The target is a response regulator from Streptomyces, possibly one domain of it, with this sequence: MSVLTTSTTSASVIGTQCCDIVIADDHRLFRQGVRLLLDDSEFNVVAESGNYPETLNCVRVHRPDILILDLNLREEWVIPKIPQLLAESPRTKVLVLTMHNDPAYAHEALGAGAKGYVCKEATSEELASATRALRAGGIYLDATVSAGFSAPAGTQDQGRLTPREREVLADIAAGYTNQEIARRLYVSLRTVESLRASLRRKLDLHTRAELSEYARNHHLLN

The starting design is a 66-residue minibinder: PPTGYRAARLELELIILYKLKQMEGKLNEEQREIVRDEVDRMIREGYEPDDVLDAIDEMVEILANQ

The two are predicted to dock like this:
């Protein structure tokens, strides 16, 4: 226990000046990196947790301004538990930080009360920006997830694509094989083939070559 | 996930940042650049996160003993 840190205050700084953060993720070295990234005068990481019971206790005890929350904590799927966390500390803003880039998960998390959703494929600068946005009272969705929320526009070819279909199209443009796409999206090869067939149907294309050419010519921007 | 590096990019970036910070007293700047360059190559080639982290530890041990 650091004498200087603990002798100054046991209460978190008032939220308008220094933002208290709890990091909930079961990967210890990752948590240390997040702590280093956020090590400035705006933020104070007051606790870390590696599983859901620890997370609940940390939120109860520290009542942080922001909880950075991984959706998989030691095999626990925690989206359904977000309301319990908020019941313990209603002022806490939940920033989901997860490997899952499917917009359906972001929709569920926001519906459960989260204020931000960042995929772990994001950059460290994007995580820092998300944390600042939540501190300022905003909502943050990374670009991959935000593109999915715009899908219902009565629109052109790409506006009718699901977020997963857009991810596949972007990977095709980048030159990934079906096996690589399947691994990147955590789905079976069969699922990738189904998504490619759906892309061809929706875009009125007939061959793999046509789909590849379309992807290169119509870059997906987020 | 076998090629989940893109989904785990943030984890690698931050763990690498932490390990490089912890090595400042062990390696000089030239040696740290060697480590950074190899890590960048491994990430581009799609190595698993644990393999990248193991490689960092091995490189630091080798370079620090020169």
């Amino acid at each position: 226990m650091s004498v200087l840190t603990t002798s100054t205050t046991s209460a978190s700084v008032i939220g308008t000046q220094c933002c208290d953060i709890v990091i909930a993720d079961d990967h210890r070295l990752f948590r240390q990196g997040v702590r280093l990234l956020l090590d400035d005068s705006e933020f104070n990481v007051v606790a870390e947790s590696g599983n859901y019971p620890e997370t609940l206790n940390c939120v109860r005890v520290h009542r942080p301004d922001i909880l950075i929350l991984d959706l998989n904590l030691r095999e626990e799927w925690v989206i359904p538990k977000i309301p319990q966390l908020l019941a313990e500390s209603p002022r806490t803003k939940v920033l989901v930080l997860t490997m899952h880039n499917d917009p359906a998960y972001a929709h569920e998390a926001l519906g459960a009360g989260a204020k931000g959703y960042v995929c772990k494929e994001a950059t460290s600068e994007e995580l820092a920006s998300a944390t600042r946005a939540l501190r300022a009272g905003g909502i943050y969705l990374d670009a991959t997830v935000s593109a999915g929320f715009s899908a219902p526009a009565g629109t052109q070819d790409q506006g009718r694509l699901t977020p997963r279909e857009r991810e596949v199209l972007a990977d095709i443009a980048a030159g990934y094989t079906n096996q690589e796409i399947a691994r990147r999206l955590y789905v079976s090869l069969r699922t990738v083939e189904s998504l490619r067939a759906s892309l061809r149907r929706k875009l009125d294309l007939h061959t793999r070559a046509e789909l590849s050419e379309y992807a290169r010519n119509h870059h997906l921007l987020n | 996930p076998p090629t989940g590096y893109r989904a785990a990019r943030l984890e690698l970036e931050l763990i690498i940042l932490y390990k490089l910070k912890q090595m400042e007293g062990k390696l000089n700047e030239e040696q740290r650049e060697i480590v950074r360059d190899e890590v960048d190559r491994m990430i581009r080639e799609g190595y698993e996160p644990d393999d990248v982290l193991d490689a960092i530890d091995e490189m630091v041990e080798i370079l620090a003993n020169q």

The site of interest on the target has two main parts. One is a helical stretch from Arg28 to Leu37, preceded by His27 and rich in nonpolar side chains such as Leu29, Phe30 and Leu36. The other is a loop from Lys120 to Thr123, which leads into a helix at Ser124, with Leu97 and Met99 nearby. All structures and changes in binding described here come from computation, not from laboratory measurement.

The starting design is the current lead at the outset, and it has no reliably predicted position on the target. Would a mutant with Thr3 to Trp, in the binder's N-terminal loop, be preferred over it?

Result: No, neither is predicted to bind better. Tryptophan offers a large aromatic surface that could cover a nonpolar patch, but Trp3 finds no consistent partner on the target. Thr3 stays.

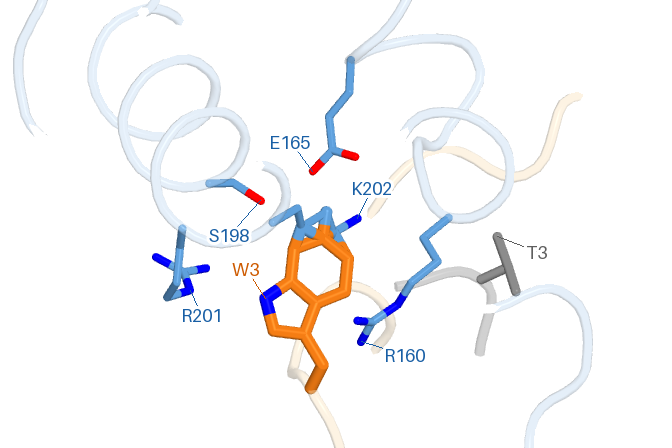
Thr3 to Trp, with the old binder overlaid on the new pose near target Arg160, Arg201 and Lys202; in the close-ups the old side chain is gray, the new one orange and the target's residues blue. Here and below, any dashes link polar atoms that lie close in one sampled model; the text goes by what most predictions agree on, which may be fewer bonds.

If the binder carries Leu10 to Phe, in its first helix, does its binding get stronger?

Result: No, it is predicted to weaken. Both side chains are hydrophobic, but a flat, rigid ring needs a differently shaped space from a branched leucine. Neither version docks reliably, so a poorer fit is only a guess. Leu10 is kept.

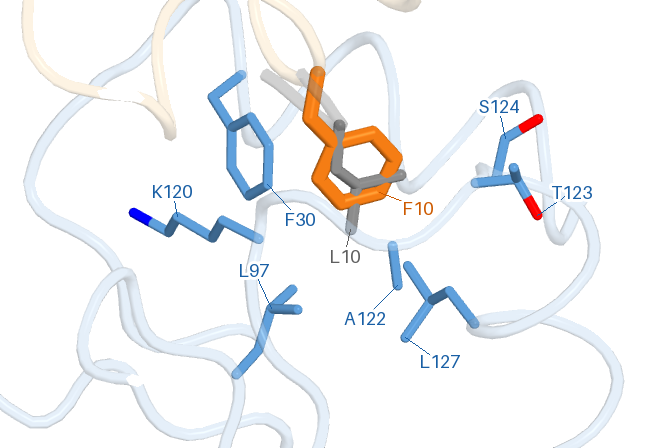
Leu10 to Phe, shown with target Phe30, Leu97, Lys120 and Leu127.

Suppose the current lead acquires Thr3 to Val. In which direction does binding move?

Result: Probably nowhere, as the prediction stays flat. Valine has nearly the shape of threonine, with a methyl group in place of the hydroxyl. The binder's placement is uncertain with either, and the replacement is not adopted.

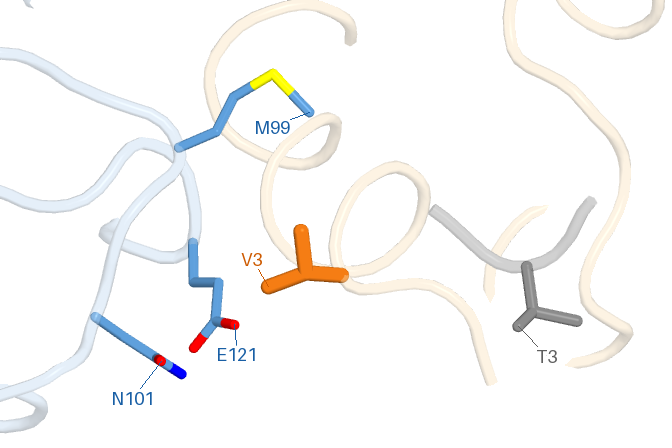
Thr3 to Val, with the binders overlaid, beside target Met99, Asn101 and Glu121.

What happens to binding when Arg6 to Lys is introduced in the same loop?

Result: Predicted binding stays put. The replacement keeps a long, positively charged side chain, so the chemistry changes little, and the binder still has no settled pose. Arg6 remains.

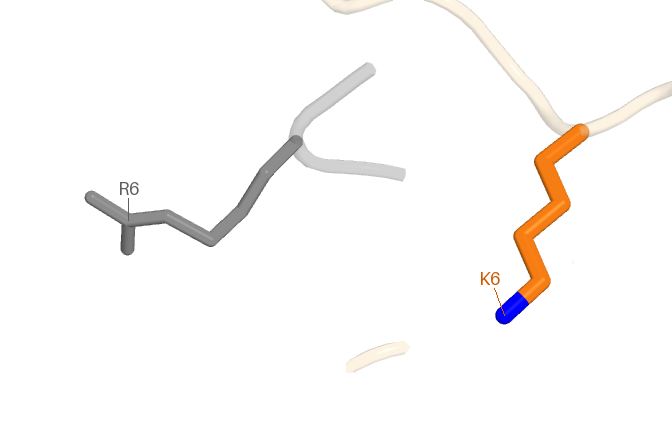
Arg6 to Lys, with the binders overlaid and no target residue close enough to draw.

Is Ala8 to Met, just before the binder's first helix, likely to compromise its hold on the target?

Result: Unlikely; the modelled hold stays about the same. Methionine adds a long, flexible, nonpolar side chain where there was only a methyl group, yet the extra reach brings no dependable docking. The current lead is unchanged.

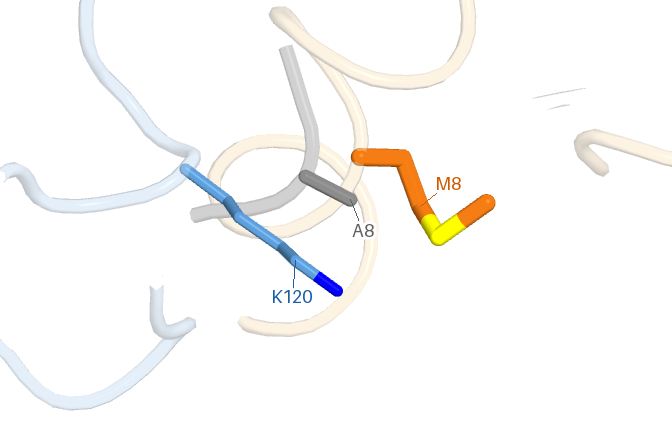
Ala8 to Met, shown with target Lys120.

Does Leu10 to Asp weaken or strengthen the binder's grip?

Result: It weakens the predicted grip. Aspartate is short and charged, costly to bury and less favorable in a helix than leucine. Any of these could matter, but without a trustworthy pose for either version, the contacts cannot say which. The mutant is set aside.

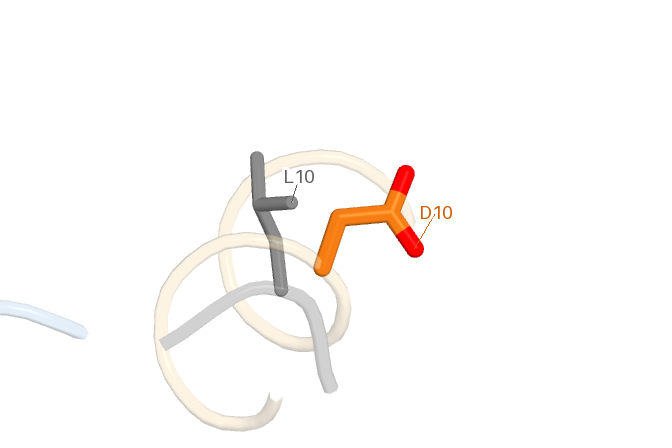
Leu10 to Asp, with the binders overlaid and no target residue within drawing range.

Would a mutant with Glu13 to Ser, also in the first helix, be preferred over the current lead?

Result: No, the current lead is predicted to bind better. Serine gives up the reach and charge of glutamate, along with some helix stability. A longer polar side chain may be useful here, though both poses are too uncertain to reveal a lost partner. Glu13 is retained.

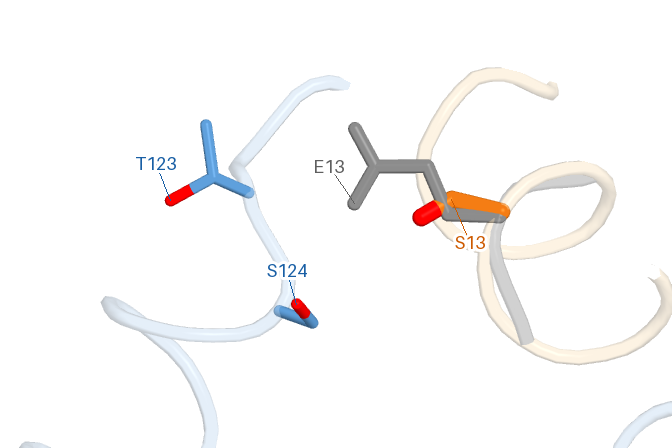
Glu13 to Ser, shown with target Thr123 and Ser124.

If the binder carries Leu10 to Gln, does its binding get stronger?

Result: No, the computed binding weakens instead, and the pose remains unresolved. Glutamine is uncharged and comfortable in helices, so charge and helix stability alone are unlikely to explain the losses at this position. Taken with Phe and Asp, it suggests that both the shape and the nonpolar character of leucine matter. Leu10 stays.

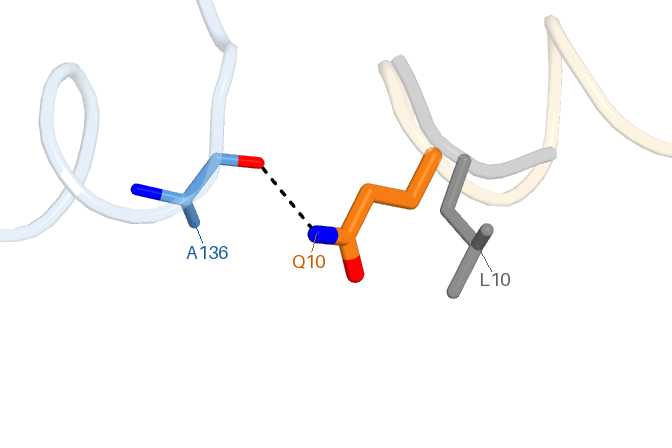
Leu10 to Gln, with the binders overlaid, near target Ala136.

Suppose the current lead acquires Ala8 to Thr. Which way does binding move?

Result: Upward, according to the prediction. Where the Ala8 design has no reliable pose, the mutant settles onto the target, with Thr8 lying against target Lys120 and Glu121 and forming a hydrogen bond to the backbone of Lys120.

Threonine holds a hydroxyl close to its own main chain, next to a methyl group that can pack. A short link to the target's backbone may fix the binder's position in a way that neither alanine nor methionine can, since their side chains lack a hydroxyl. This mutant becomes the current lead.

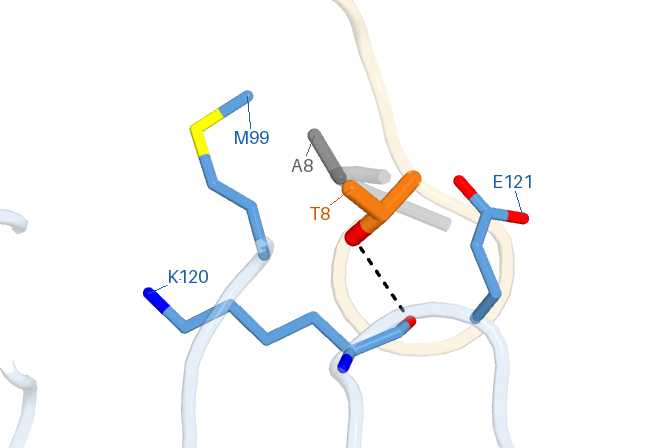
Ala8 to Thr, shown with target Met99, Lys120 and Glu121.

What happens to binding when Arg44 to Glu is introduced in the binder's second helix?

Result: Binding is expected to stay where it is. Reversing a charge is a drastic chemical change, but neither Arg44 nor Glu44 keeps up any contact with the target, which probably explains the indifference. The replacement is not carried forward.

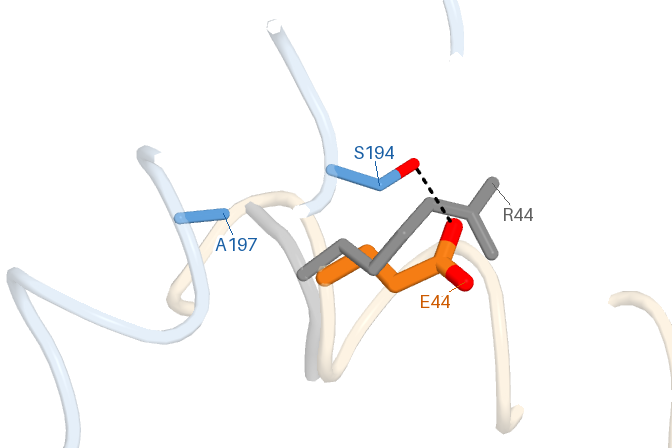
Arg44 to Glu, with the binders overlaid, near target Ser194 and Ala197.

Is Thr8 to Asp likely to compromise the binder's hold?

Result: Yes, the predicted hold loosens. Thr8 packs against target Lys120 and Glu121 and hydrogen bonds to the Lys120 backbone, whereas with Asp8 the binder can no longer be placed with confidence. Aspartate is also small and polar, but its carboxylate normally cannot donate a hydrogen bond, and it would bring negative charge close to Glu121. The position seems to need more than polarity alone. Thr8 is kept.

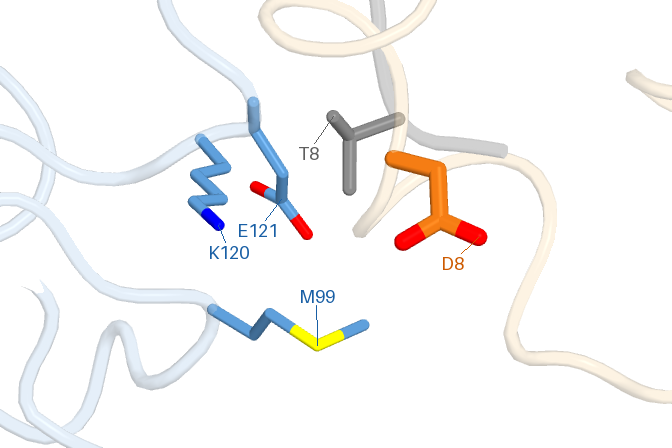
Thr8 to Asp, shown with target Met99, Lys120 and Glu121.

Does Thr3 to Tyr weaken or strengthen the grip of the current lead?

Result: Neither; the modelled grip is essentially unchanged. Thr3 has no lasting contact with the target, and Tyr3 only grazes target Tyr186, outside the main site. Trp, Val and Tyr all make little difference here, which suggests that this end of the binder contributes little to the interface. Thr3 remains.

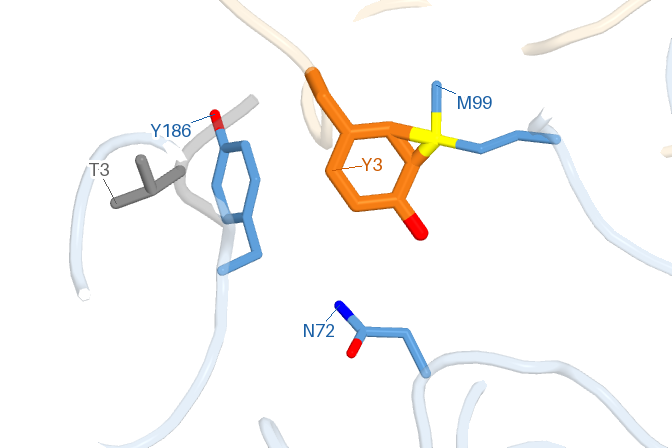
Thr3 to Tyr, with the binders overlaid, among target Asn72, Met99 and Tyr186.

Would a mutant with Tyr5 to Lys, in the N-terminal loop, be preferred over the current lead?

Result: No, the two are predicted to bind about equally. Tyr5 just brushes target His27, and Lys5 has no regular partner. Losing an aromatic ring can be costly when it is buried, but this glancing contact appears to be worth little. The current lead stands.

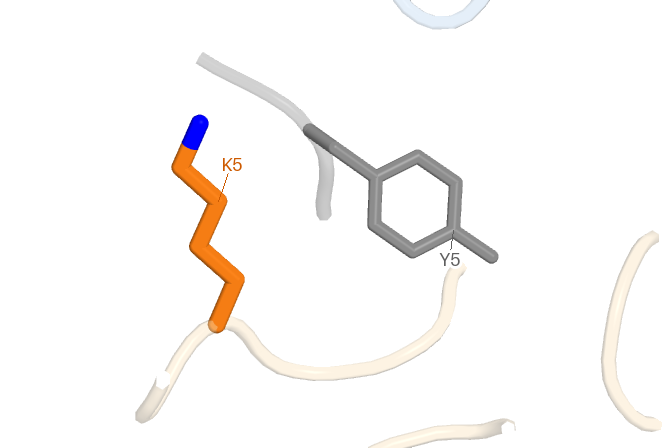
Tyr5 to Lys, with the binders overlaid and no target residue near enough to show.

If the binder carries Leu14 to Trp, in the first helix, does its binding get stronger?

Result: No, it is predicted to weaken sharply. Leu14 nestles against target Phe30, Gly33, Val34 and Leu37, and the Trp14 mutant loses its defined pose. Because Gly33 has no side chain, it leaves a shallow hollow on the target's helix that suits a leucine. The much larger indole ring probably cannot fit without pushing the two helices apart. Leu14 is retained.

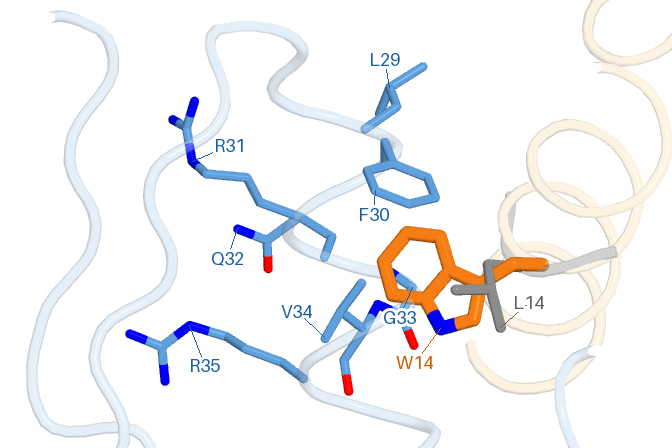
Leu14 to Trp, with the binders overlaid, beside target Leu29, Phe30, Gly33 and Val34.

Suppose the current lead acquires Leu10 to Asn. In which direction does binding move?

Result: Steeply downward, the prediction says. In the current lead, Leu10 packs among target Phe30, Leu97, Lys120, Ser124 and Leu127, and its backbone hydrogen bonds to that of Lys120. With Asn10, no dependable pose remains.

This largely nonpolar pocket offers a likely reading of every replacement tried here. Asn, Asp and Gln would bury polar groups that are better off in water, while Phe is suitably hydrophobic but probably too bulky or too flat. Leu10 stays.

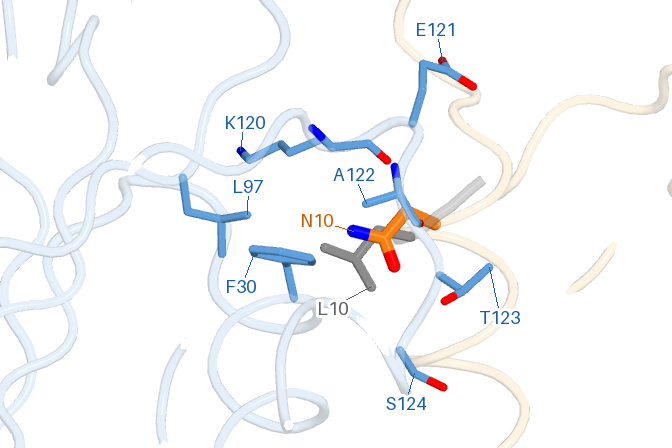
Leu10 to Asn, with the binders overlaid, among target Phe30, Leu97, Lys120 and Ser124.

What happens to binding when Lys19 to Met is introduced in the first helix?

Result: Predicted binding increases greatly. Neither Lys19 nor Met19 makes sustained contact with the target, and the changes appear elsewhere. Binder Thr8 gains packing against target Met99, binder Leu10 gains a backbone-to-backbone hydrogen bond with target Ala122, and binder Glu11 comes to rest on target Leu29. Meanwhile, binder Arg9, Leu10 and Leu14 lose their packing against target Glu121, Leu97 and Val34, respectively.

These exchanges do not clearly explain so large a gain. Methionine is similar to lysine in length but uncharged, so it may pack better within the binder and steady the helix that faces the target, though that is only an inference. The mutant becomes the current lead.

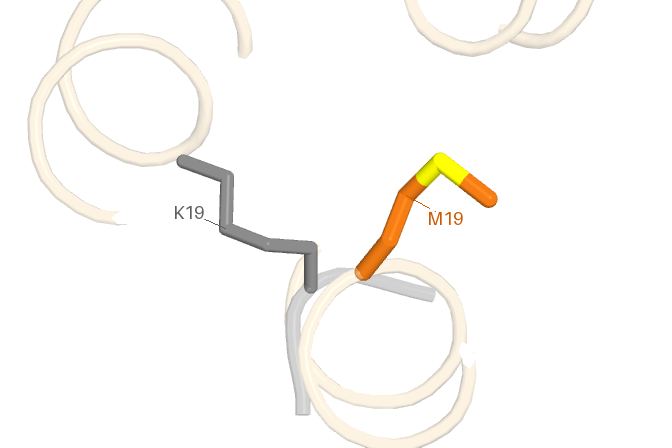
Lys19 to Met, with no target residue close enough to draw.

The best design overall carries Ala8 to Thr and Lys19 to Met. It has a confidently modelled interface and is predicted to bind far better than the starting design. Its sequence is: PPTGYRATRLELELIILYMLKQMEGKLNEEQREIVRDEVDRMIREGYEPDDVLDAIDEMVEILANQ

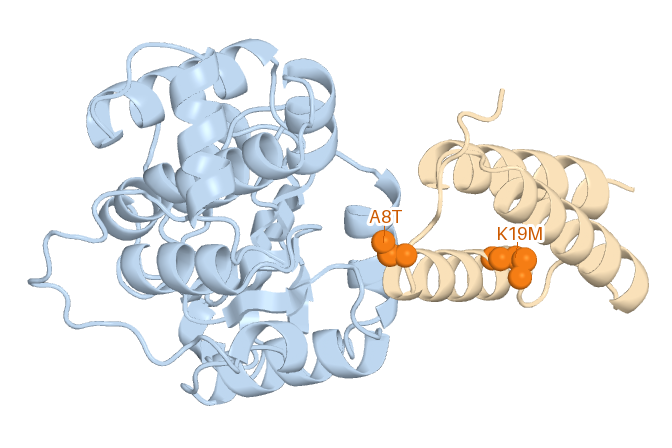
The whole final complex, with the target in pale blue, the binder in pale orange and the side chains that differ from the start as orange spheres.

For this target, the predictions favor a binder helix that spans the Phe30 surface and the Lys120 loop, anchored by two leucines. Binder Leu10 fills the pocket formed by target Phe30, Lys120, Ser124 and Leu127, while binder Leu14 lies over target Leu29, Phe30 and Gly33. Polar residues secure the edge: binder Thr8 hydrogen bonds to the Lys120 backbone, and binder Glu13 to both the side chain and the backbone of Ser124.

Other modelled contacts extend the interface, although no mutant tests them. Binder Glu11 and Ile15 cover target Leu29, binder Leu17 packs against target Leu36 and Leu37, and binder Tyr18 hydrogen bonds to target Arg28. From the binder's third helix, Asp50 hydrogen bonds to the backbone of Arg28 and Leu29, and Asp54 and Asp57 form salt bridges with Arg28, so acidic side chains appear to suit that flank.

The predictions therefore favor threonine at binder position 8, leucine at 10 and 14, glutamate at 13 and, away from the contact surface, methionine over lysine at 19. They disfavor aspartate at 8, polar residues or phenylalanine at 10, shortening to serine at 13 and the bulk of tryptophan at 14. The replacements tried at positions 3, 5, 6 and 44 make little predicted difference.